# Shaping a minibinder against a cystatin-A5-like protein

A tyrosine stands on a loop near the N-terminus of our target, a cystatin-A5-like protein from Poecilia. Side chains from three helices of an 82-residue minibinder gather around it, while the rest of the interface extends onto a neighbouring helix and strands. Every structure and outcome here is a computational prediction, with no laboratory measurement behind it.

Target sequence: MGFPGGEHYATKEIQEICDQVKTKVEEMTGRNLEEFKAFVYRELKNSVSTTYQVKVYVGGTEYFHVLIHQTASETGEVKITVEHVEQHHEKDDVIIPVD

Starting binder: NNSISEEELEAVLERVEASPHLADFFSYLLEEHDDETFDHMIDHMEDNKAFSIAMFKEDGVEITEAEFDGIIDWLREEKAKR

Predicted starting complex, target first:
Amino acid sequence: MGFPGGEHYATKEIQEICDQVKTKVEEMTGRNLEEFKAFVYRELKNSVSTTYQVKVYVGGTEYFHVLIHQTASETGEVKITVEHVEQHHEKDDVIIPVD
Amino acid sequence: NNSISEEELEAVLERVEASPHLADFFSYLLEEHDDETFDHMIDHMEDNKAFSIAMFKEDGVEITEAEFDGIIDWLREEKAKR
């Protein structure tokens, strides 16, 4: 059986979201990251928000799985927050879907 | 094992370009990475060929292993030109 589905290769748009949270991820993990490149992601969208789970390359053989929450405010301003970071993943580790 | 022809490669690349998500992914691969990161991403795709083919199909482009191998070779050559 292959991968469960709902995973997509990253795009420039996903990388831009990752770039916006890089400093927060560094703060949360105590890391200084010279590489932060999105590889693969899952997207969960509802009427008010989008949740991204992104596999991010951070150098060497290490990946992070980053849980990102994106909402639009009443003024249309986009707010992006990091809910969780899983360090020390490898390239073949699957992204575990959140419910 | 068996290489696809130049015409077959051109045809599969047209199908990729017609897929908005895959076209965006290819652009991201080729335009947004240094050589080291690009090589790592390509190696990841090749090491997980079945997964990669399944992801192409998820985005509307069903390809064979030979077509996938041709795409990988093309991406490496295209990156080297840029």

That tyrosine is the target's Y9. Each candidate below carries one or two binder mutations and is compared with the parent sequence, the best design up to that point.

## 1. What does tryptophan do at position 52?

The binder's S52, in helix 4, hydrogen-bonds to the target's Y9. S52W replaces its small hydroxyl with a large ring system.

Result: The candidate ranks lower. W52 lies against the target's Y9 and V40, but the hydrogen bond is gone, and the binder's H21 and D24 lose contacts nearby. The extra bulk probably disturbs the fit around the loop.

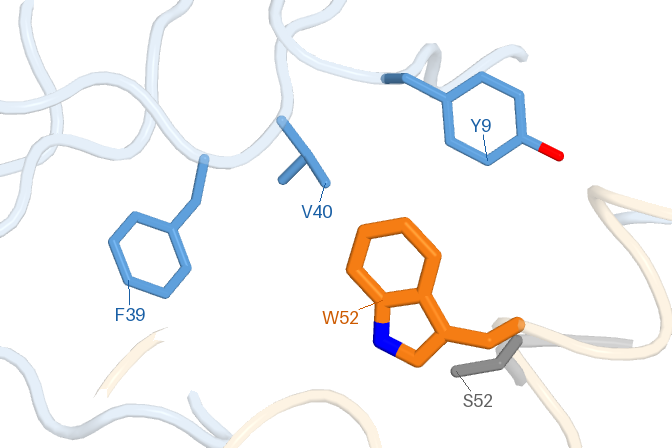
S52W beside the target's Y9, F39 and V40, with the old side chain in gray, the new one in orange and target residues in blue. Each close-up shows one of several predicted models, with close polar atoms joined by dashes; only those that persist from model to model count as bonds in the text.

## 2. How does lysine fare at position 28?

In helix 2, the binder's Y28 covers the target's A10, T11, K12 and Q15, and hydrogen-bonds to Q15 and the A38 backbone. This candidate makes Y28K.

Result: The modelled interface deteriorates sharply, and the binder can no longer be placed reliably. A positive charge may be unwelcome between the target's K12 and K37.

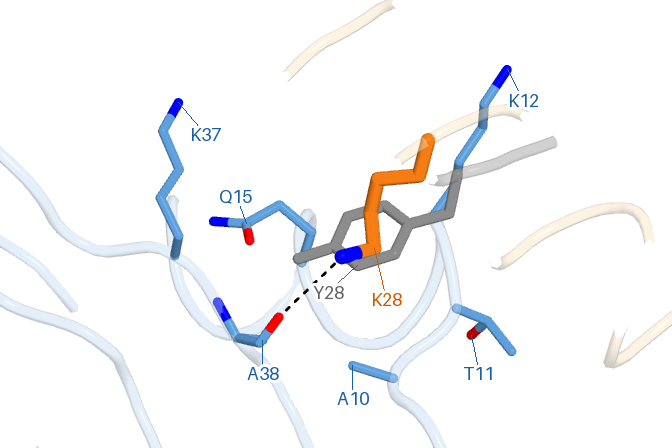
Y28K with the target's A10, T11, K12, Q15, K37 and A38.

## 3. What follows from pairing Y28H with N48Y?

Y28H puts a smaller ring on the same target patch. N48Y changes a binder loop residue that hydrogen-bonds to the target's D92.

Result: Together they are predicted to weaken binding. H28 keeps the bond to the A38 backbone but loses K12 and the bond to Q15, while Y48 rests against the target's K91 and D92. The binder's E32 switches its salt bridge from K12 to K37. The cost cannot be assigned to either mutation alone.

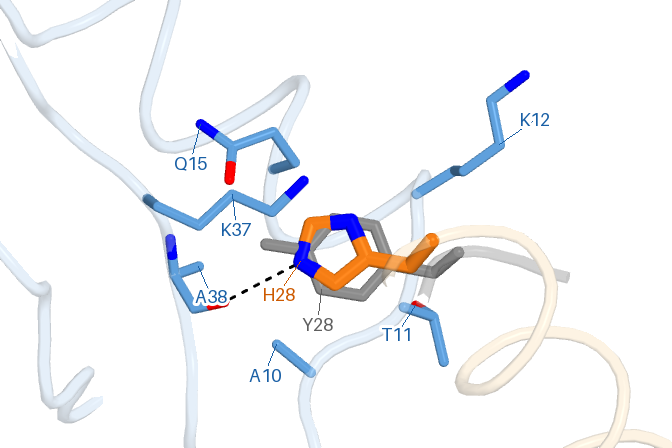
Y28H among the target's A10, T11, K12, Q15, K37 and A38.

## 4. What happens when two aspartates are replaced?

The binder's D34, in a loop, sits near the like-charged target residue E35. Its D47, in helix 3, forms a salt bridge with the target's K91. The mutations are D34S and D47W.

Result: The modelled interface improves, and this candidate becomes the parent sequence. S34 only grazes E35, and W47 leans on K91 and D92, although the binder's Y28 and E32 loosen their hold on the target's K12. Less repulsion, more packing or both could account for the gain.

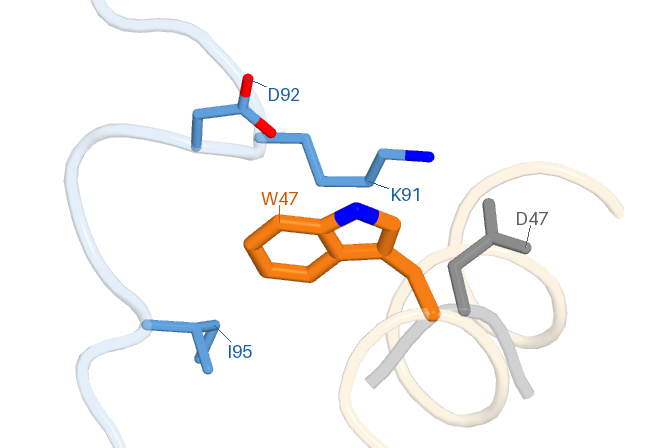
D47W near the target's K91, D92 and I95.

## 5. What does reversing the charge at position 36 do?

The binder's E36, in helix 3, just brushes the target's Y57 and G60. E36K turns it from negative to positive.

Result: This one ranks lower. K36 still only skims Y57, while the binder's H21 loses contact with the target's Y41 and H44 loses a hydrogen bond to the target's K55. The local contacts offer little explanation.

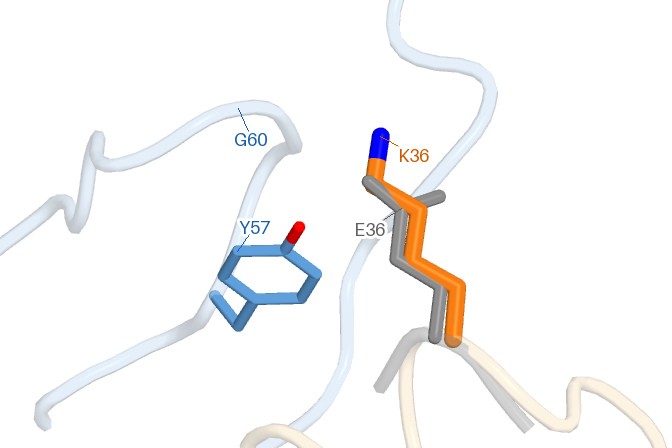
E36K beside the target's Y57 and G60.

## 6. How does tyrosine do at position 32?

In the parent sequence, the binder's loop residue E32 makes only glancing contact with the target's K12 and K37. The candidate carries E32Y.

Result: Predicted binding weakens. Y32 finds no lasting partner on the target. Even a loosely placed glutamate may benefit from the attraction of two nearby lysines.

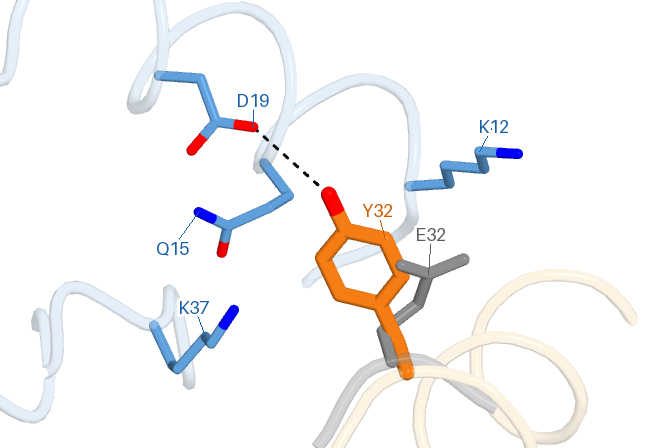
E32Y with the target's K12, Q15, D19 and K37.

## 7. What changes with a ring at position 41?

The binder's M41, in helix 3, rests on the target's strand residues K37 and F39. M41F exchanges its flexible chain for a flat aromatic group.

Result: The mutation is predicted to strengthen binding and joins D34S and D47W in the parent sequence. F41 keeps those contacts and also reaches A38 and Y57, while the binder's Y28 regains the target's K12. A broad ring likely covers this aromatic-rich surface more fully.

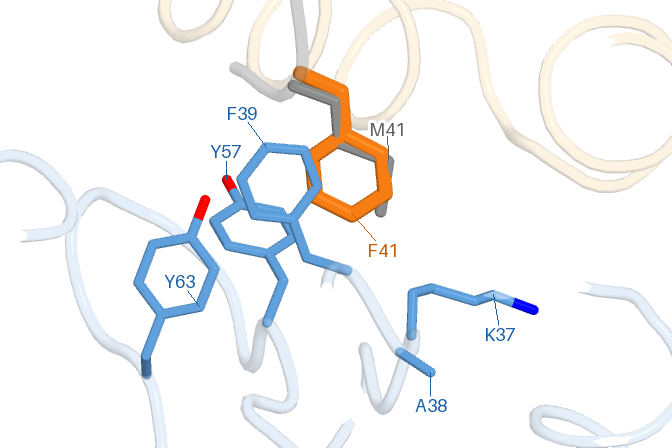
M41F against the target's K37, A38, F39, Y57 and Y63.

## 8. What does a hydroxyl do at position 51?

The binder's F51, in helix 4, is now only lightly in touch with the target's E7. F51Y adds a hydroxyl to the ring.

Result: The ranking is essentially unchanged, so the parent sequence stays. Y51 sits against E7 and hydrogen-bonds to it, but that bond may do little more than replace bonds to water.

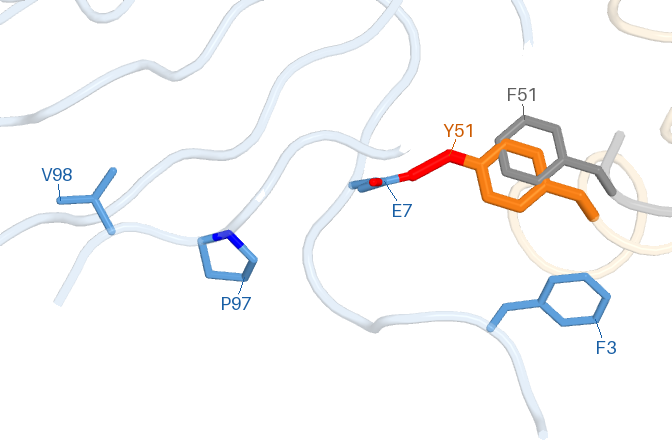
F51Y near the target's F3, E7, P97 and V98.

## 9. How does aspartate compare with histidine at position 40?

The binder's H40, in helix 3, nestles against the target's Y57 and Y63 and hydrogen-bonds to Y63. Here it becomes aspartate, H40D.

Result: The candidate ranks far lower. D40 keeps the same partners and the hydrogen bond, so contacts alone do not explain the drop. Partly burying a negative charge against aromatic rings may be costly.

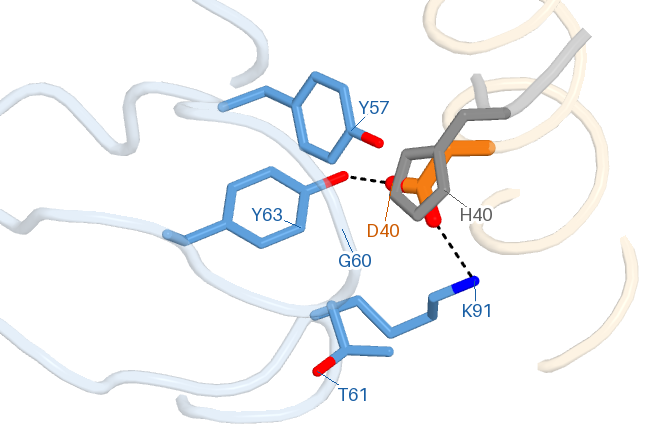
H40D with the target's Y57, G60, T61, Y63 and K91.

## 10. What does leucine do at position 25?

In helix 2, the binder's F25 presses against the target's Y9. F25L keeps the position hydrophobic but removes the ring.

Result: Binding is predicted to weaken greatly. L25 still meets Y9, yet the binder's H21 loses its contacts with the target's H8, Y9 and Y41. The phenyl ring may hold this region in register.

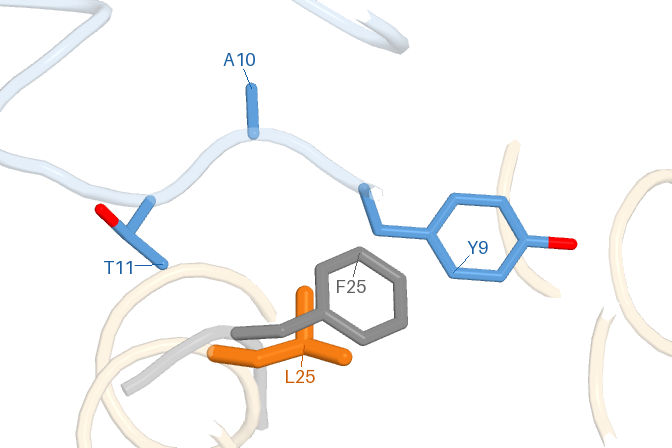
F25L beside the target's Y9, A10 and T11.

## 11. What if position 21 becomes isoleucine?

The binder's H21, also in helix 2, touches the target's H8 and Y41 and hydrogen-bonds to the Y9 backbone. H21I makes it branched and nonpolar.

Result: The modelled interface deteriorates. I21 only grazes H8, Y9, T11 and Y41. Its side chain cannot hydrogen-bond, and probably fits less snugly than the flat histidine.

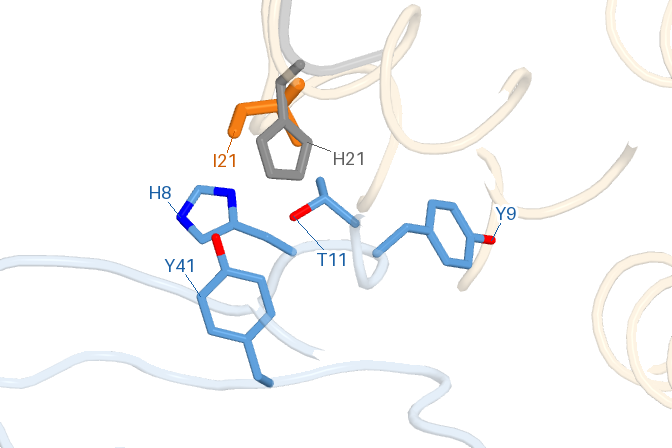
H21I among the target's H8, Y9, T11 and Y41.

## 12. How does phenylalanine fare at position 36?

In the current parent sequence, the binder's E36 lies close to another negative charge, the target's E35. E36F substitutes an uncharged ring.

Result: The candidate falls far down the ranking, with no trustworthy model of the complex. Since lysine also fared worse, glutamate may serve a purpose, perhaps stabilizing the start of helix 3, that its target contacts do not reveal.

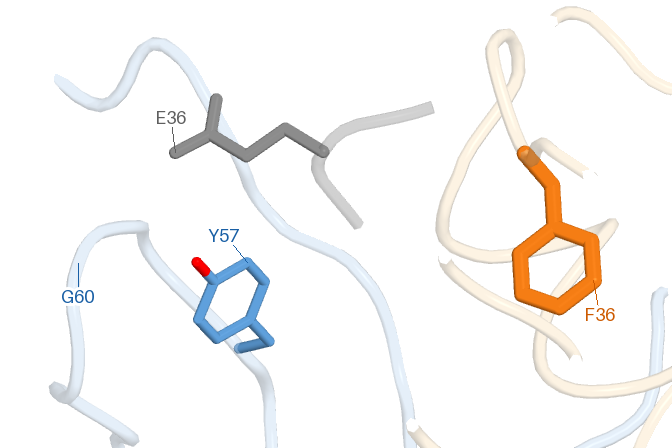
E36F near the target's Y57 and G60, with the variant laid onto the earlier design's pose.

## 13. What comes of combining D24S and F51Y?

The binder's D24, in helix 2, lies against the target's T11, and its F51 skims the target's E7. This candidate has both D24S and F51Y.

Result: Predicted binding stays about level, and neither mutation is kept. S24 still touches T11, and Y51 again bonds to E7. Because F51Y alone was neutral, position 24 seems not to need its charge.

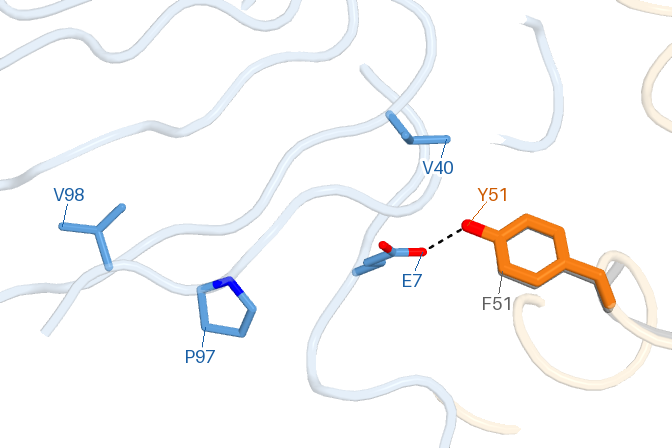
F51Y with the target's E7, V40, P97 and V98.

## 14. And D24S with T37A?

D24S again shortens the binder side chain next to the target's T11. T37A trims a helix 3 threonine that hydrogen-bonds to the target's E35 and touches its K37 and Y57.

Result: The modelled interface deteriorates badly. S24 keeps T11, but A37 retains only Y57, and the binder's H40 parts from the target's Y63. New hydrogen bonds from the binder's E32, S34 and E36 do not compensate. The earlier tolerance of D24S casts suspicion on T37A, though it is not tested alone.

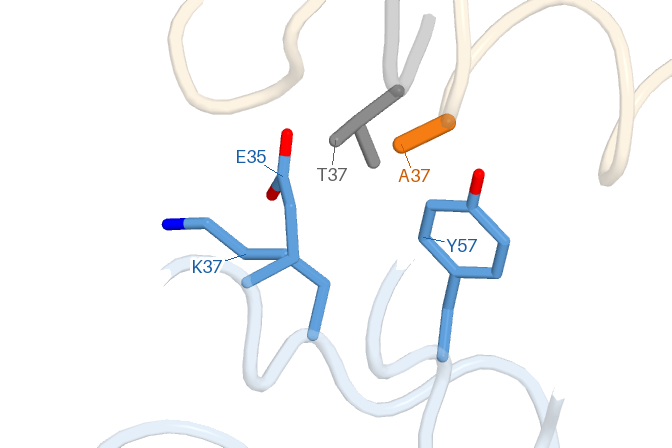
T37A beside the target's E35, K37 and Y57.

## 15. What does a larger ring do at position 56?

The binder's F56, in helix 4, sits against the target's Y9. F56W enlarges it.

Result: This candidate ranks much lower. W56 both touches and hydrogen-bonds to Y9, but the binder's S52 loses its own bond to that tyrosine, and Y28 slips off the target's K12. The space around Y9 may be too tight for tryptophan.

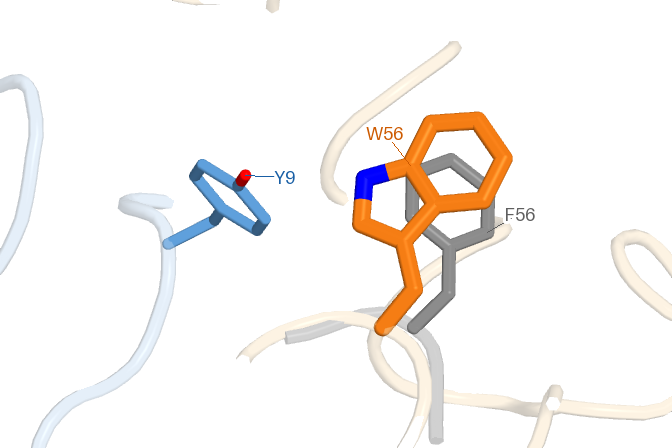
F56W next to the target's Y9.

## 16. How does methionine fare at position 28?

The binder's Y28 spans the target's A10, T11, K12 and Q15, with hydrogen bonds to Q15 and the A38 backbone. Y28M offers a flexible, nonpolar chain instead.

Result: There is no clear change in rank, and the parent sequence keeps Y28. M28 covers the same patch without those bonds, while the binder's D24 gains a bond to the K12 backbone. Taken with the lysine and histidine candidates, this suggests that uncharged coverage of the patch matters more than the ring or its hydroxyl.

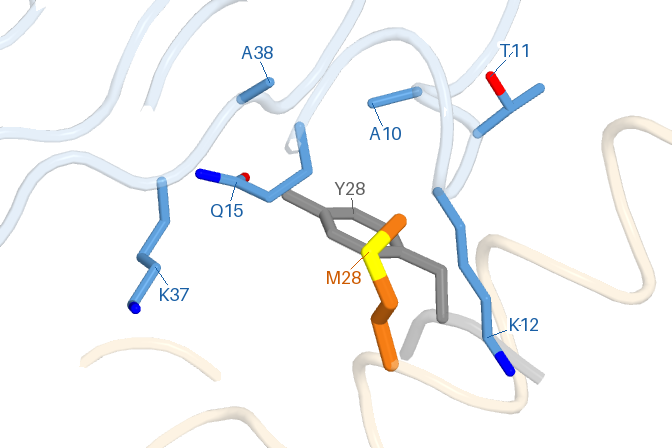
Y28M across the target's A10, T11, K12, Q15, K37 and A38.

## 17. What does glutamine do at position 56?

F56Q replaces the binder's phenyl ring beside the target's Y9 with a polar amide.

Result: A large loss of binding is predicted. Q56 hardly reaches Y9. With tryptophan also faring poorly, the position appears to need a nonpolar group of about phenylalanine's size.

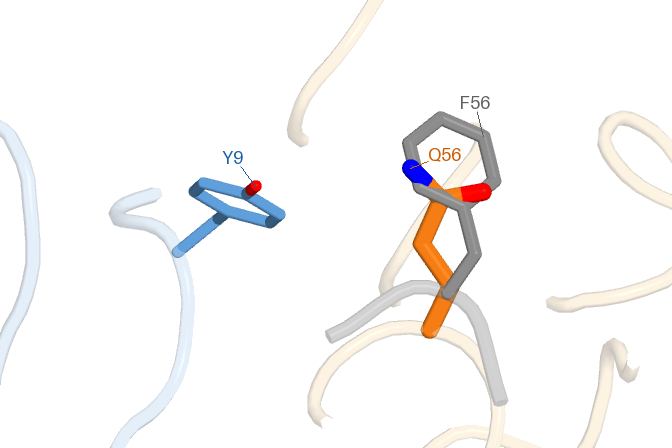
F56Q next to the target's Y9.

## What this target wants

The best design is candidate 7, carrying D34S, M41F and D47W. It ranks far above the starting binder, and its interface is predicted with confidence.

Final binder: NNSISEEELEAVLERVEASPHLADFFSYLLEEHSDETFDHFIDHMEWNKAFSIAMFKEDGVEITEAEFDGIIDWLREEKAKR

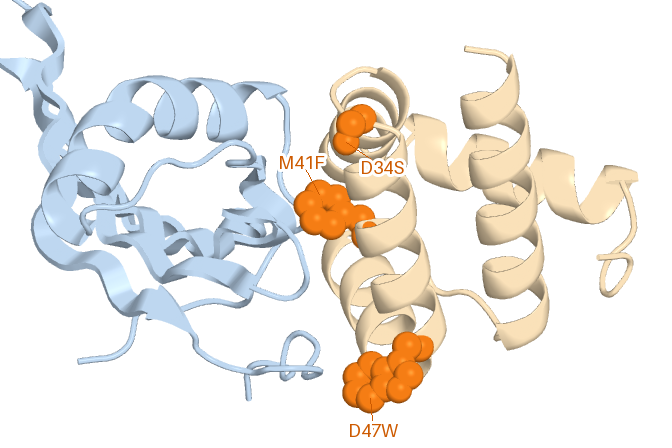
The whole final complex, with the target in pale blue, the binder in pale orange and the side chains that differ from the start as orange spheres.

Around the target's Y9, the predictions favor a close fit: phenylalanines at binder positions 25 and 56, a small hydrogen-bonding serine at 52, and histidine at 21 to reach the loop backbone. Tryptophan at 52 or 56, leucine at 25, glutamine at 56 and isoleucine at 21 are all disfavored.

On the target's strands, the models prefer phenylalanine at binder position 41, histidine rather than aspartate at 40, and probably threonine at 37. Beside the target's helix, position 28 accepts tyrosine or methionine, but lysine is one to avoid.

At the edges, the predictions favor keeping the binder's E32 and E36, while positions 24 and 51 tolerate the modest changes tried. S34 and W47 are supported only as a pair, and neither holds a steady target contact in the final model.